# Side-chain swaps in a nanobody against a DUF5666 domain-containing protein

A tyrosine on a β-strand was the most distinctive residue of the site examined on the target, a DUF5666 domain-containing protein from a Chthoniobacterales bacterium. All structures and binding outcomes here are predictions, with no experimental measurements behind them.

Target sequence: MKSFLRRRTLFFFAALLGTGIAFAAGEDKSVEFHGTVSALDLPANTITVRSREKDYVFQIDPQRCAIVKDGGVSSPGAPASGLGSAQIGDTVVGILVVEQAKPVVTHLYLTTKPETGVRVKEKPGFITSPYHPGGEAIDVRGYRRGSLLVDKANGRIFLVP

Starting nanobody: DVQLQESGGGSVQAGGSLTLSCTASGLSSSFNIMGWYRQAPGKERELIATILSNGLTRYKDSVQGRFIITRDNTGDNTKSTVTLQMNRLKPEDTAVYYCNTWDMTRAKQTWGQGTRVTVSS

The two are predicted to dock like this:
Amino acid sequence: MKSFLRRRTLFFFAALLGTGIAFAAGEDKSVEFHGTVSALDLPANTITVRSREKDYVFQIDPQRCAIVKDGGVSSPGAPASGLGSAQIGDTVVGILVVEQAKPVVTHLYLTTKPETGVRVKEKPGFITSPYHPGGEAIDVRGYRRGSLLVDKANGRIFLVP
Amino acid sequence: DVQLQESGGGSVQAGGSLTLSCTASGLSSSFNIMGWYRQAPGKERELIATILSNGLTRYKDSVQGRFIITRDNTGDNTKSTVTLQMNRLKPEDTAVYYCNTWDMTRAKQTWGQGTRVTVSS
């Protein structure tokens, strides 16, 4: 159970391809999406995410969705503290799975303003998380400038420079 | 509002093939989930296949390898057509088949009226 099984331990995923809401998912039908919060309905547990000029509405089940704003950990099932931490204009990175032909959001990462990743000296195409100075180098050669990444150690969002 | 129209049902002998079609209109974006359910007499409705707008598919084990869901993405983001190719049909595939969509811009599910498939021995 060595490094081979841990190659994604720190990290993450990113929204690629500019489709806005989703890109190619893994074999477990996991879909990643990103955008900004354009509306919230806390009594209904819905979050609206604006991506590429379109609004997408997500029903959040607090028992099934981990919500993390700015590295503050929120457990599924935490009343009022989960989605209630979101604000209009927040940057969102989310993960959903499809169950019974419906989306189930399993993770929401939120920030008011993402920091920018730090380029690794003498290693073009590699960055480190701005939240872990001197941390693991991340290969971003497949990502566009401004792509969103999540530091899985703390759930904080940052940008590809 | 989304409207669904299924077609292609009918009767076939065991070992035969049928192709079902579902056209969704009134979609508010190109990002959505479409799928096929079926309900055999006296049984609960069951999901048998899904396809996302990016082409990602999933099948129930009992139809994996025999049924193929495909999607026509040739144009207008307000309309989409999904087909279910059903091969090597068995009598236990006899059911009413329902098309289903999830509209991601409205968080809303829509059902078709169903199309009957009968597989005789």
């Amino acid at each position: 159970m060595k490094s081979f099984l841990r190659r994604r331990t720190l990290f993450f995923f990113a929204a690629l391809l500019g489709t806005g809401i989703a890109f190619a998912a893994g074999e477990d039908k996991s879909v990643e999406f990103h955008g900004t919060v354009s509306a919230l309905d806390l009594p209904a547990n819905t979050i609206t995410v604006r991506s590429r000029e379109k609004d997408y509405v997500f029903q959040i089940d607090p028992q099934r969705c981990a919500i993390v704003k700015d590295g503050g950990v929120s457990s599924p099932g935490a009343p009022a503290s989960g989605l209630g931490s979101a604000q209009i204009g927040d940057t969102v990175v989310g993960i959903l799975v499809v169950e019974q032909a419906k989306p189930v959001v399993t993770h929401l990462y939120l920030t008011t303003k993402p920091e920018t990743g730090v380029r690794v000296k003498e290693k073009p195409g590699f960055i480190t998380s701005p939240y872990h100075p001197g941390g693991e180098a991340i290969d971003v050669r497949g990502y566009r400038r401004g792509s969103l990444l999540v530091d899985k150690a703390n759930g904080r969002i940052f940008l590809v420079p | 509002d989304v409207q669904l129209q299924e077609s292609g049902g009918g009767s076939v002998q065991a070992g035969g093939s049928l192709t079902l079609s579902c056209t969704a209109s009134g979609l508010s974006s190109s990002f959505n989930i479409m799928g096929w359910y079926r309900q055999a007499p006296g049984k609960e409705r069951e999901l048998i296949a899904t396809i996302l707008s990016n082409g990602l598919t999933r099948y129930k084990d009992s139809v994996q390898g025999r049924f193929i869901i495909t999607r026509d993405n040739t144009g207008d983001n307000t309309k989409s057509t999904v087909t279910l190719q059903m091969n090597r049909l068995k009598p236990e595939d006899t059911a009413v088949y329902y098309c289903n969509t999830w509209d991601m811009t409205r968080a809303k599910q829509t059902w078709g009226q169903g199309t009957r498939v009968t597989v005789s021995s």

The site comprised the target strand bearing Lys54, Tyr56 and Val57 and a turn running from Val98 to Pro103. Numbering is sequential along each chain rather than by an antibody scheme. Each design was built on, and compared with, the best so far, called the parent.

## M104I

Binder Met104, in CDR3, formed a backbone-to-backbone hydrogen bond with target Val57 and packed on Pro103. Due to M104I, the predicted interaction was severely undermined. No reliable pose emerged, perhaps because isoleucine branches beside the backbone and fitted less readily than flexible methionine.

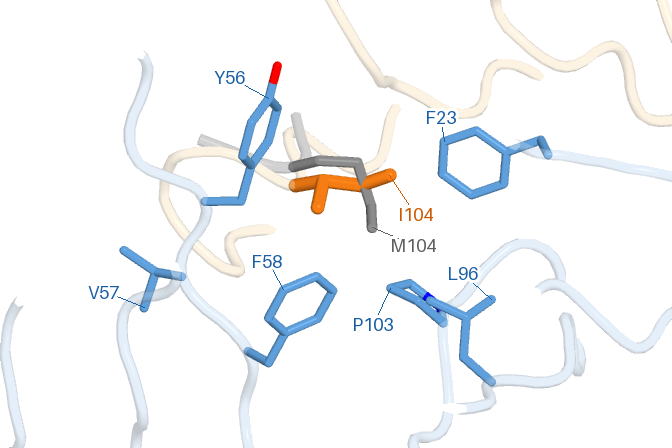
M104I is shown with target Val57, Phe58 and Pro103, with the old side chain gray, the new one orange and target residues blue. Only one of the repeated predictions is pictured each time, with dashes for its possible hydrogen bonds; the text follows the consensus of the predictions, so the two can differ.

## R58W

Binder Arg58, in CDR2, only grazed target Lys29. After R58W, predicted affinity fell far below the parent's. The complex could not be modelled confidently, suggesting that the rigid indole was hard to accommodate.

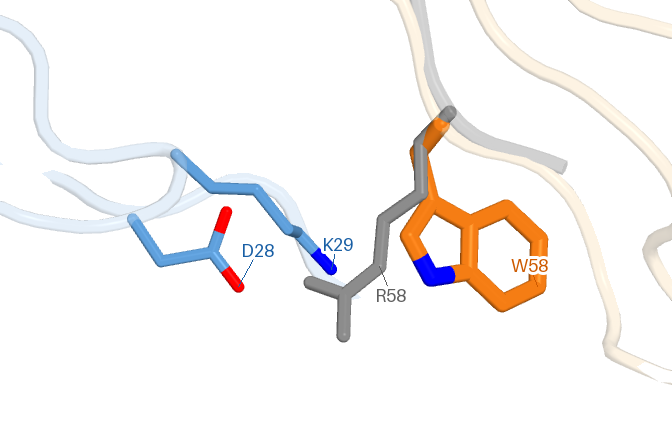
R58W is shown with target Asp28 and Lys29.

## M104L

Leucine replaced binder Met104, the partner of target Val57 and Pro103. The modelled interface was much worse than the parent's. Again no dependable pose was found, so moving the aliphatic branch one carbon outward apparently did not help.

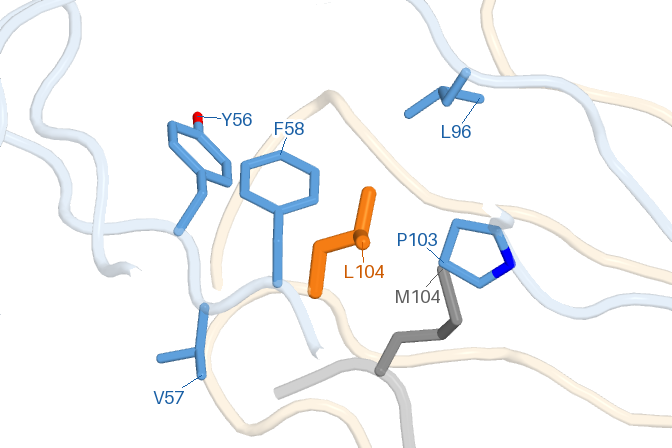
M104L is shown with target Val57, Phe58 and Pro103.

## T57V

Binder Thr57, in CDR2, had no persistent target contact. With T57V in place, the binder was predicted to roughly match the parent, which was kept. Valine also stayed clear of the target, so exchanging a hydroxyl for a methyl probably mattered little.

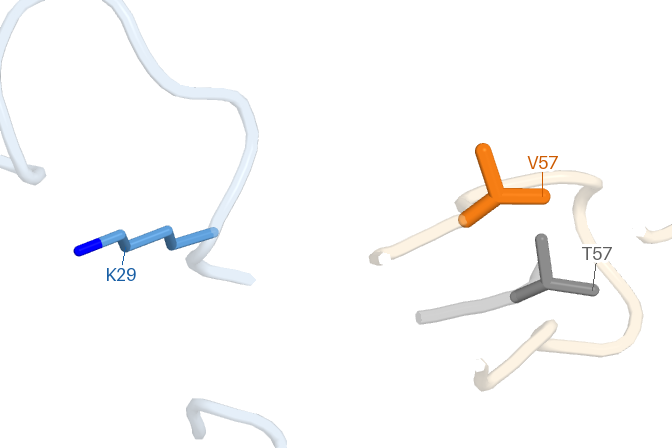
T57V is shown with target Lys29.

## S29D

Binder Ser29, in CDR1, rested against target Lys54. Due to S29D, the computed interaction was weakened. Aspartate nevertheless formed a salt bridge with Lys54, and both hydrogen-bonded to and packed on target Tyr56. These contacts did not explain the decline, although stripping water from a carboxylate can cost more than pairing it returns.

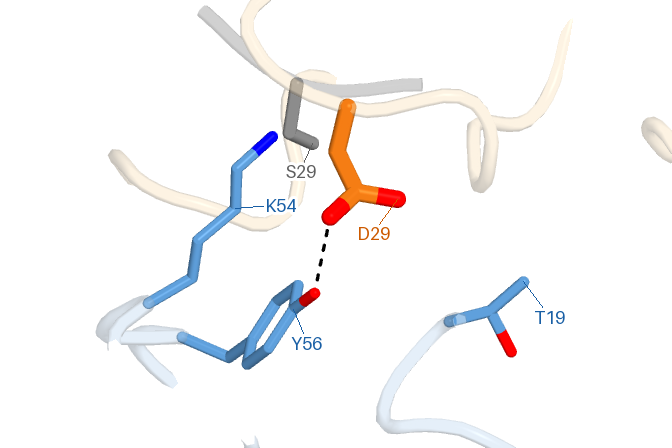
S29D is shown with target Lys54 and Tyr56.

## W102Y and T105S

In binder CDR3, Trp102 lay on target Lys102 and Pro103, and Thr105 on target Tyr56. With both swaps, predicted affinity diminished. Tyrosine kept both of tryptophan's partners, whereas serine merely brushed target Asp55, Tyr56 and Val57. Smaller side chains may have covered less surface, but neither swap was tested alone.

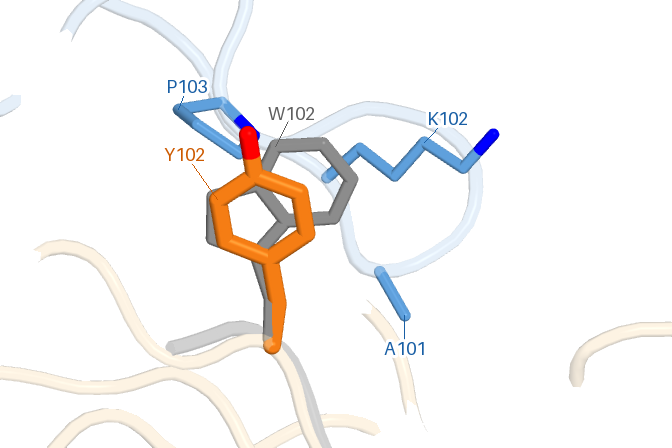
W102Y is shown with target Ala101, Lys102 and Pro103.

## A107M

Binder Ala107, in CDR3, packed against target Val57. The predicted interface for A107M was far poorer than the parent's. No convincing pose remained, possibly because a space suited to a methyl group could not take a long side chain.

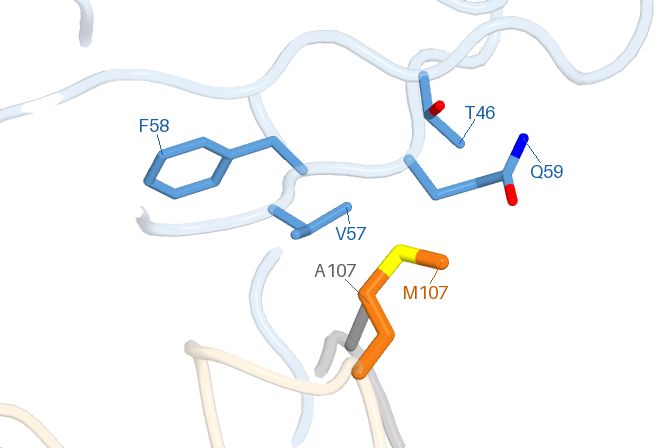
A107M is shown with target Thr46, Val57, Phe58 and Gln59.

## I33L

Binder Ile33, in CDR1, touched target Val98, Ala101, Lys102 and Pro103. With I33L in place, the binder was predicted to underperform the parent by a wide margin. Its placement became uncertain. Because the two residues are isomers, shape probably mattered more than hydrophobicity at this turn.

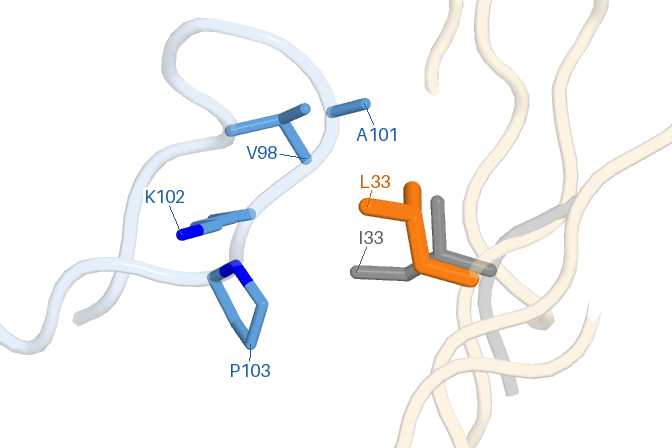
I33L is shown with target Val98, Ala101, Lys102 and Pro103.

## R58Q

Glutamine replaced binder Arg58, which had only a glancing contact with target Lys29. The predicted interaction was reinforced, and this design became the parent. Gln58 hydrogen-bonded to the backbone of target Val98. Elsewhere, binder Ser29, Leu47 and Leu52 gained packing on target Tyr56, Ala101 and Val31, respectively. A modest, neutral amide probably suited the exposed backbone while removing a positive charge near Lys29.

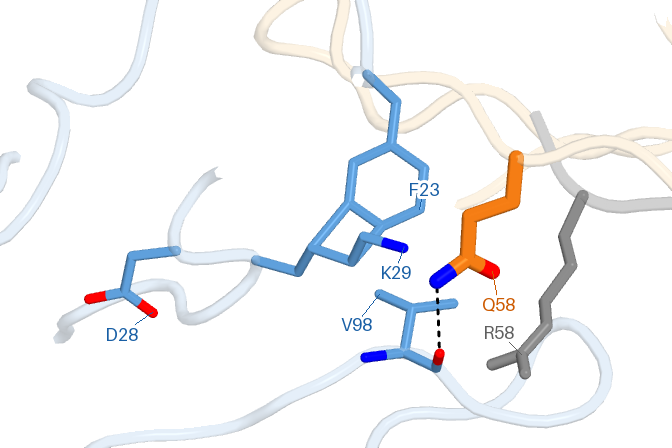
R58Q is shown with target Asp28, Lys29 and Val98.

## F31L and A107I

Binder Phe31 packed on target Tyr56, and binder Ala107 on target Val57. After both swaps, predicted affinity dropped sharply. No trustworthy pose was obtained. Lost aromatic packing, crowding at position 107, or both could have been responsible.

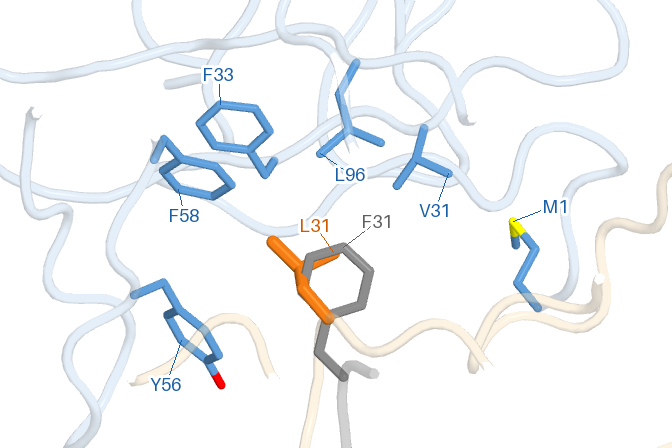
F31L is shown with target Met1, Val31, Tyr56 and Phe58.

## N100Y

Binder Asn100, in CDR3, scarcely reached target Ala101. The modelled interface for N100Y was better, and the swap was carried forward. Tyr100 packed on Ala101 and hydrogen-bonded to its backbone, although binder Tyr37 lost its bond to the backbone of target Gln100. The larger side chain probably filled space beside the turn.

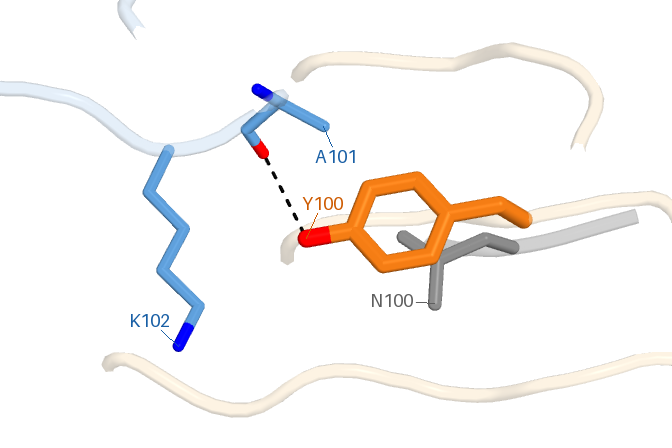
N100Y is shown with target Ala101 and Lys102.

## S28G and S53G

Binder Ser28, in CDR1, hydrogen-bonded through its backbone to target Lys54, while binder Ser53, in CDR2, made no lasting contact. With both swaps in place, the binder was predicted to outperform the parent and replaced it. Gly28 kept the bond, and Gly53 remained off the target. Binder Ser29 regained packing on Lys54, and binder Tyr37 its bond to target Gln100. Glycine's backbone freedom may have let the loops settle, but neither swap could be credited individually.

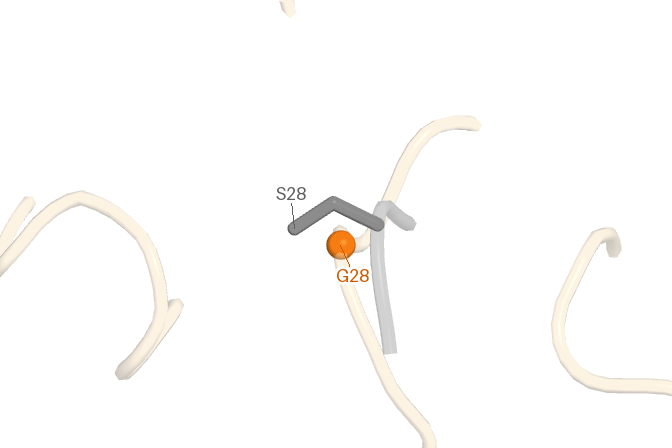
S28G is shown, with no target residue near enough to be drawn.

## I33L and M104L

In this parent, binder Ile33 touched target Val98, Ala101 and Lys102, and binder Met104 still engaged target Val57 and Pro103. Due to the two swaps, the predicted interaction was greatly undermined. Leu104 kept methionine's contacts, Leu33 lost Lys102, and binder Phe31 gained target Ile21. These small shifts hardly explained so large a decline, but it agreed with the earlier result for each swap alone.

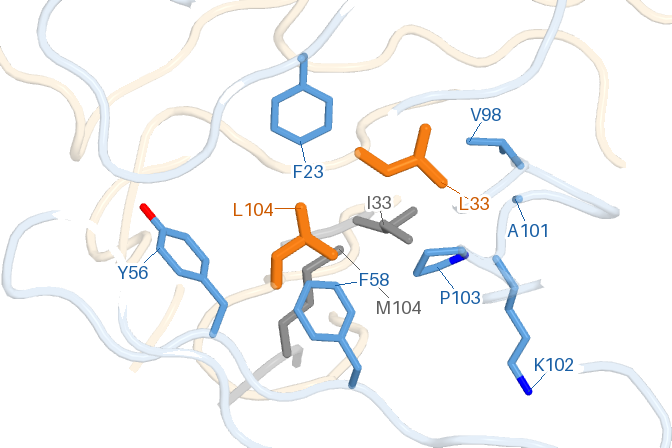
I33L and M104L are shown with target Val98, Ala101, Lys102 and Pro103.

## T105R

Binder Thr105 lay against target Tyr56. After T105R, predicted affinity was about the same, and the parent stood. Arginine also packed on Tyr56. Binder Phe31 gained target Phe33 and Phe58, while the contacts of binder Ser29 with target Lys54 and binder Tyr37 with target Gln100 lapsed. Gains and losses may have cancelled.

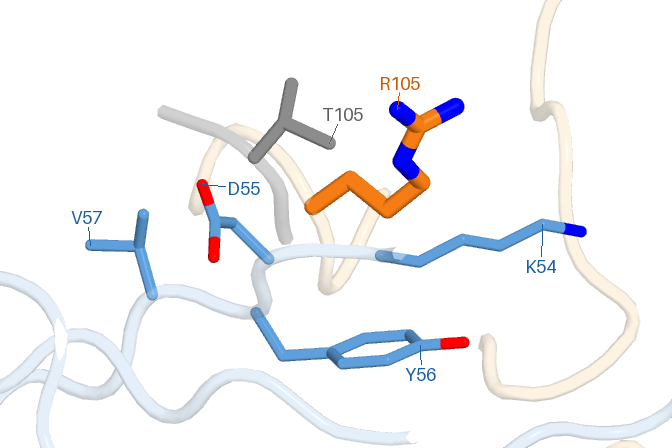
T105R is shown with target Lys54, Asp55, Tyr56 and Val57.

## Y100L

Binder Tyr100 packed on target Ala101 and bonded to its backbone. The modelled interface for Y100L was about equal to the parent's, and the swap was not adopted. Leucine kept the packing without the hydrogen bond. Binder Tyr37 lost its contacts with target Gln100 and Ala101, while binder Ile33 regained target Pro103. Nonpolar coverage of Ala101 thus seemed more important than tyrosine's hydroxyl.

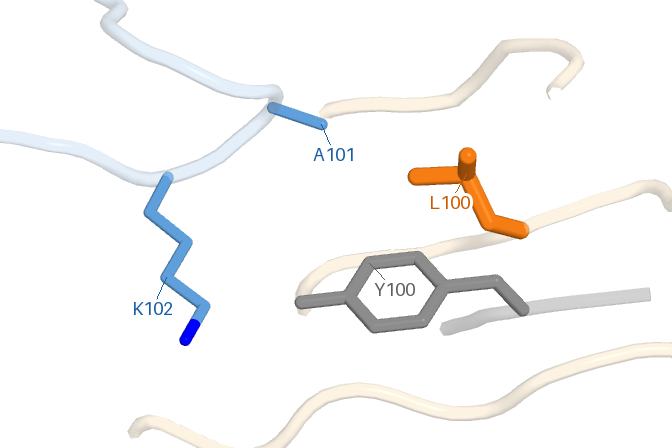
Y100L is shown with target Ala101 and Lys102.

## M104F

Phenylalanine replaced binder Met104, which paired with the backbone of target Val57 and packed on Pro103. With M104F in place, the binder was predicted to be comparable to the parent, which was retained. Phe104 preserved both contacts and added target Phe58. Binder Leu52 gained target Val98, while binder Ser29 and Ile33 lost target Lys54 and Ala101, respectively. A flat ring apparently fitted where branched aliphatic side chains had not.

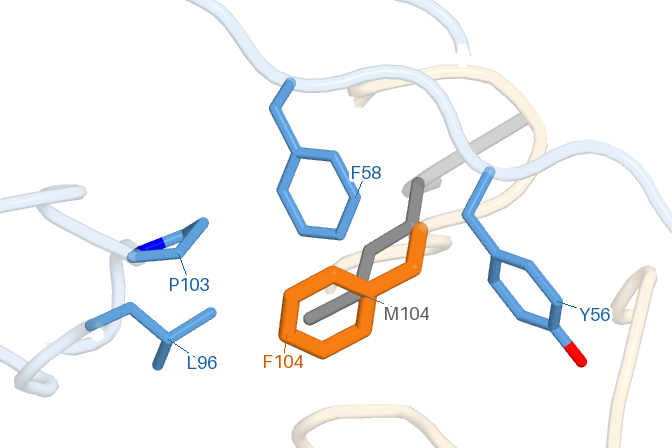
M104F is shown with target Tyr56, Phe58, Leu96 and Pro103.

## S28G, S53G, R58Q and N100Y combined

The best design overall carried these swaps. Its interface was modelled with confidence and predicted to be far better than that of the starting nanobody.

Final nanobody: DVQLQESGGGSVQAGGSLTLSCTASGLGSSFNIMGWYRQAPGKERELIATILGNGLTQYKDSVQGRFIITRDNTGDNTKSTVTLQMNRLKPEDTAVYYCYTWDMTRAKQTWGQGTRVTVSS

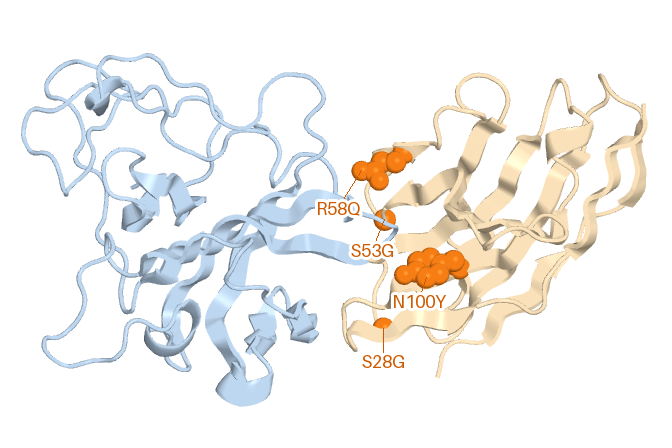
The final complex is shown with the target pale blue, the binder pale orange and side chains that differ from the start as orange spheres.

Along the target's Lys54–Val57 strand, the predictions favored backbone hydrogen bonds from binder positions 28 and 104, with Phe31 and threonine or arginine at 105 against target Tyr56. Position 104 accepted methionine or phenylalanine, and position 107 did best as alanine. Around the target's Val98–Pro103 turn, they favored binder Ile33 and Trp102 for packing, Gln58 for a backbone hydrogen bond, and tyrosine or leucine at 100 to cover target Ala101 alongside framework Tyr37 and Leu47. Glycines at 28 and 53 were favored as a pair.

The predictions argued against leucine at binder position 33, leucine or isoleucine at 104, tryptophan at 58, added bulk at 107, and aspartate at 29 despite its salt bridge. Shrinking positions 102 and 105 together was also disfavored.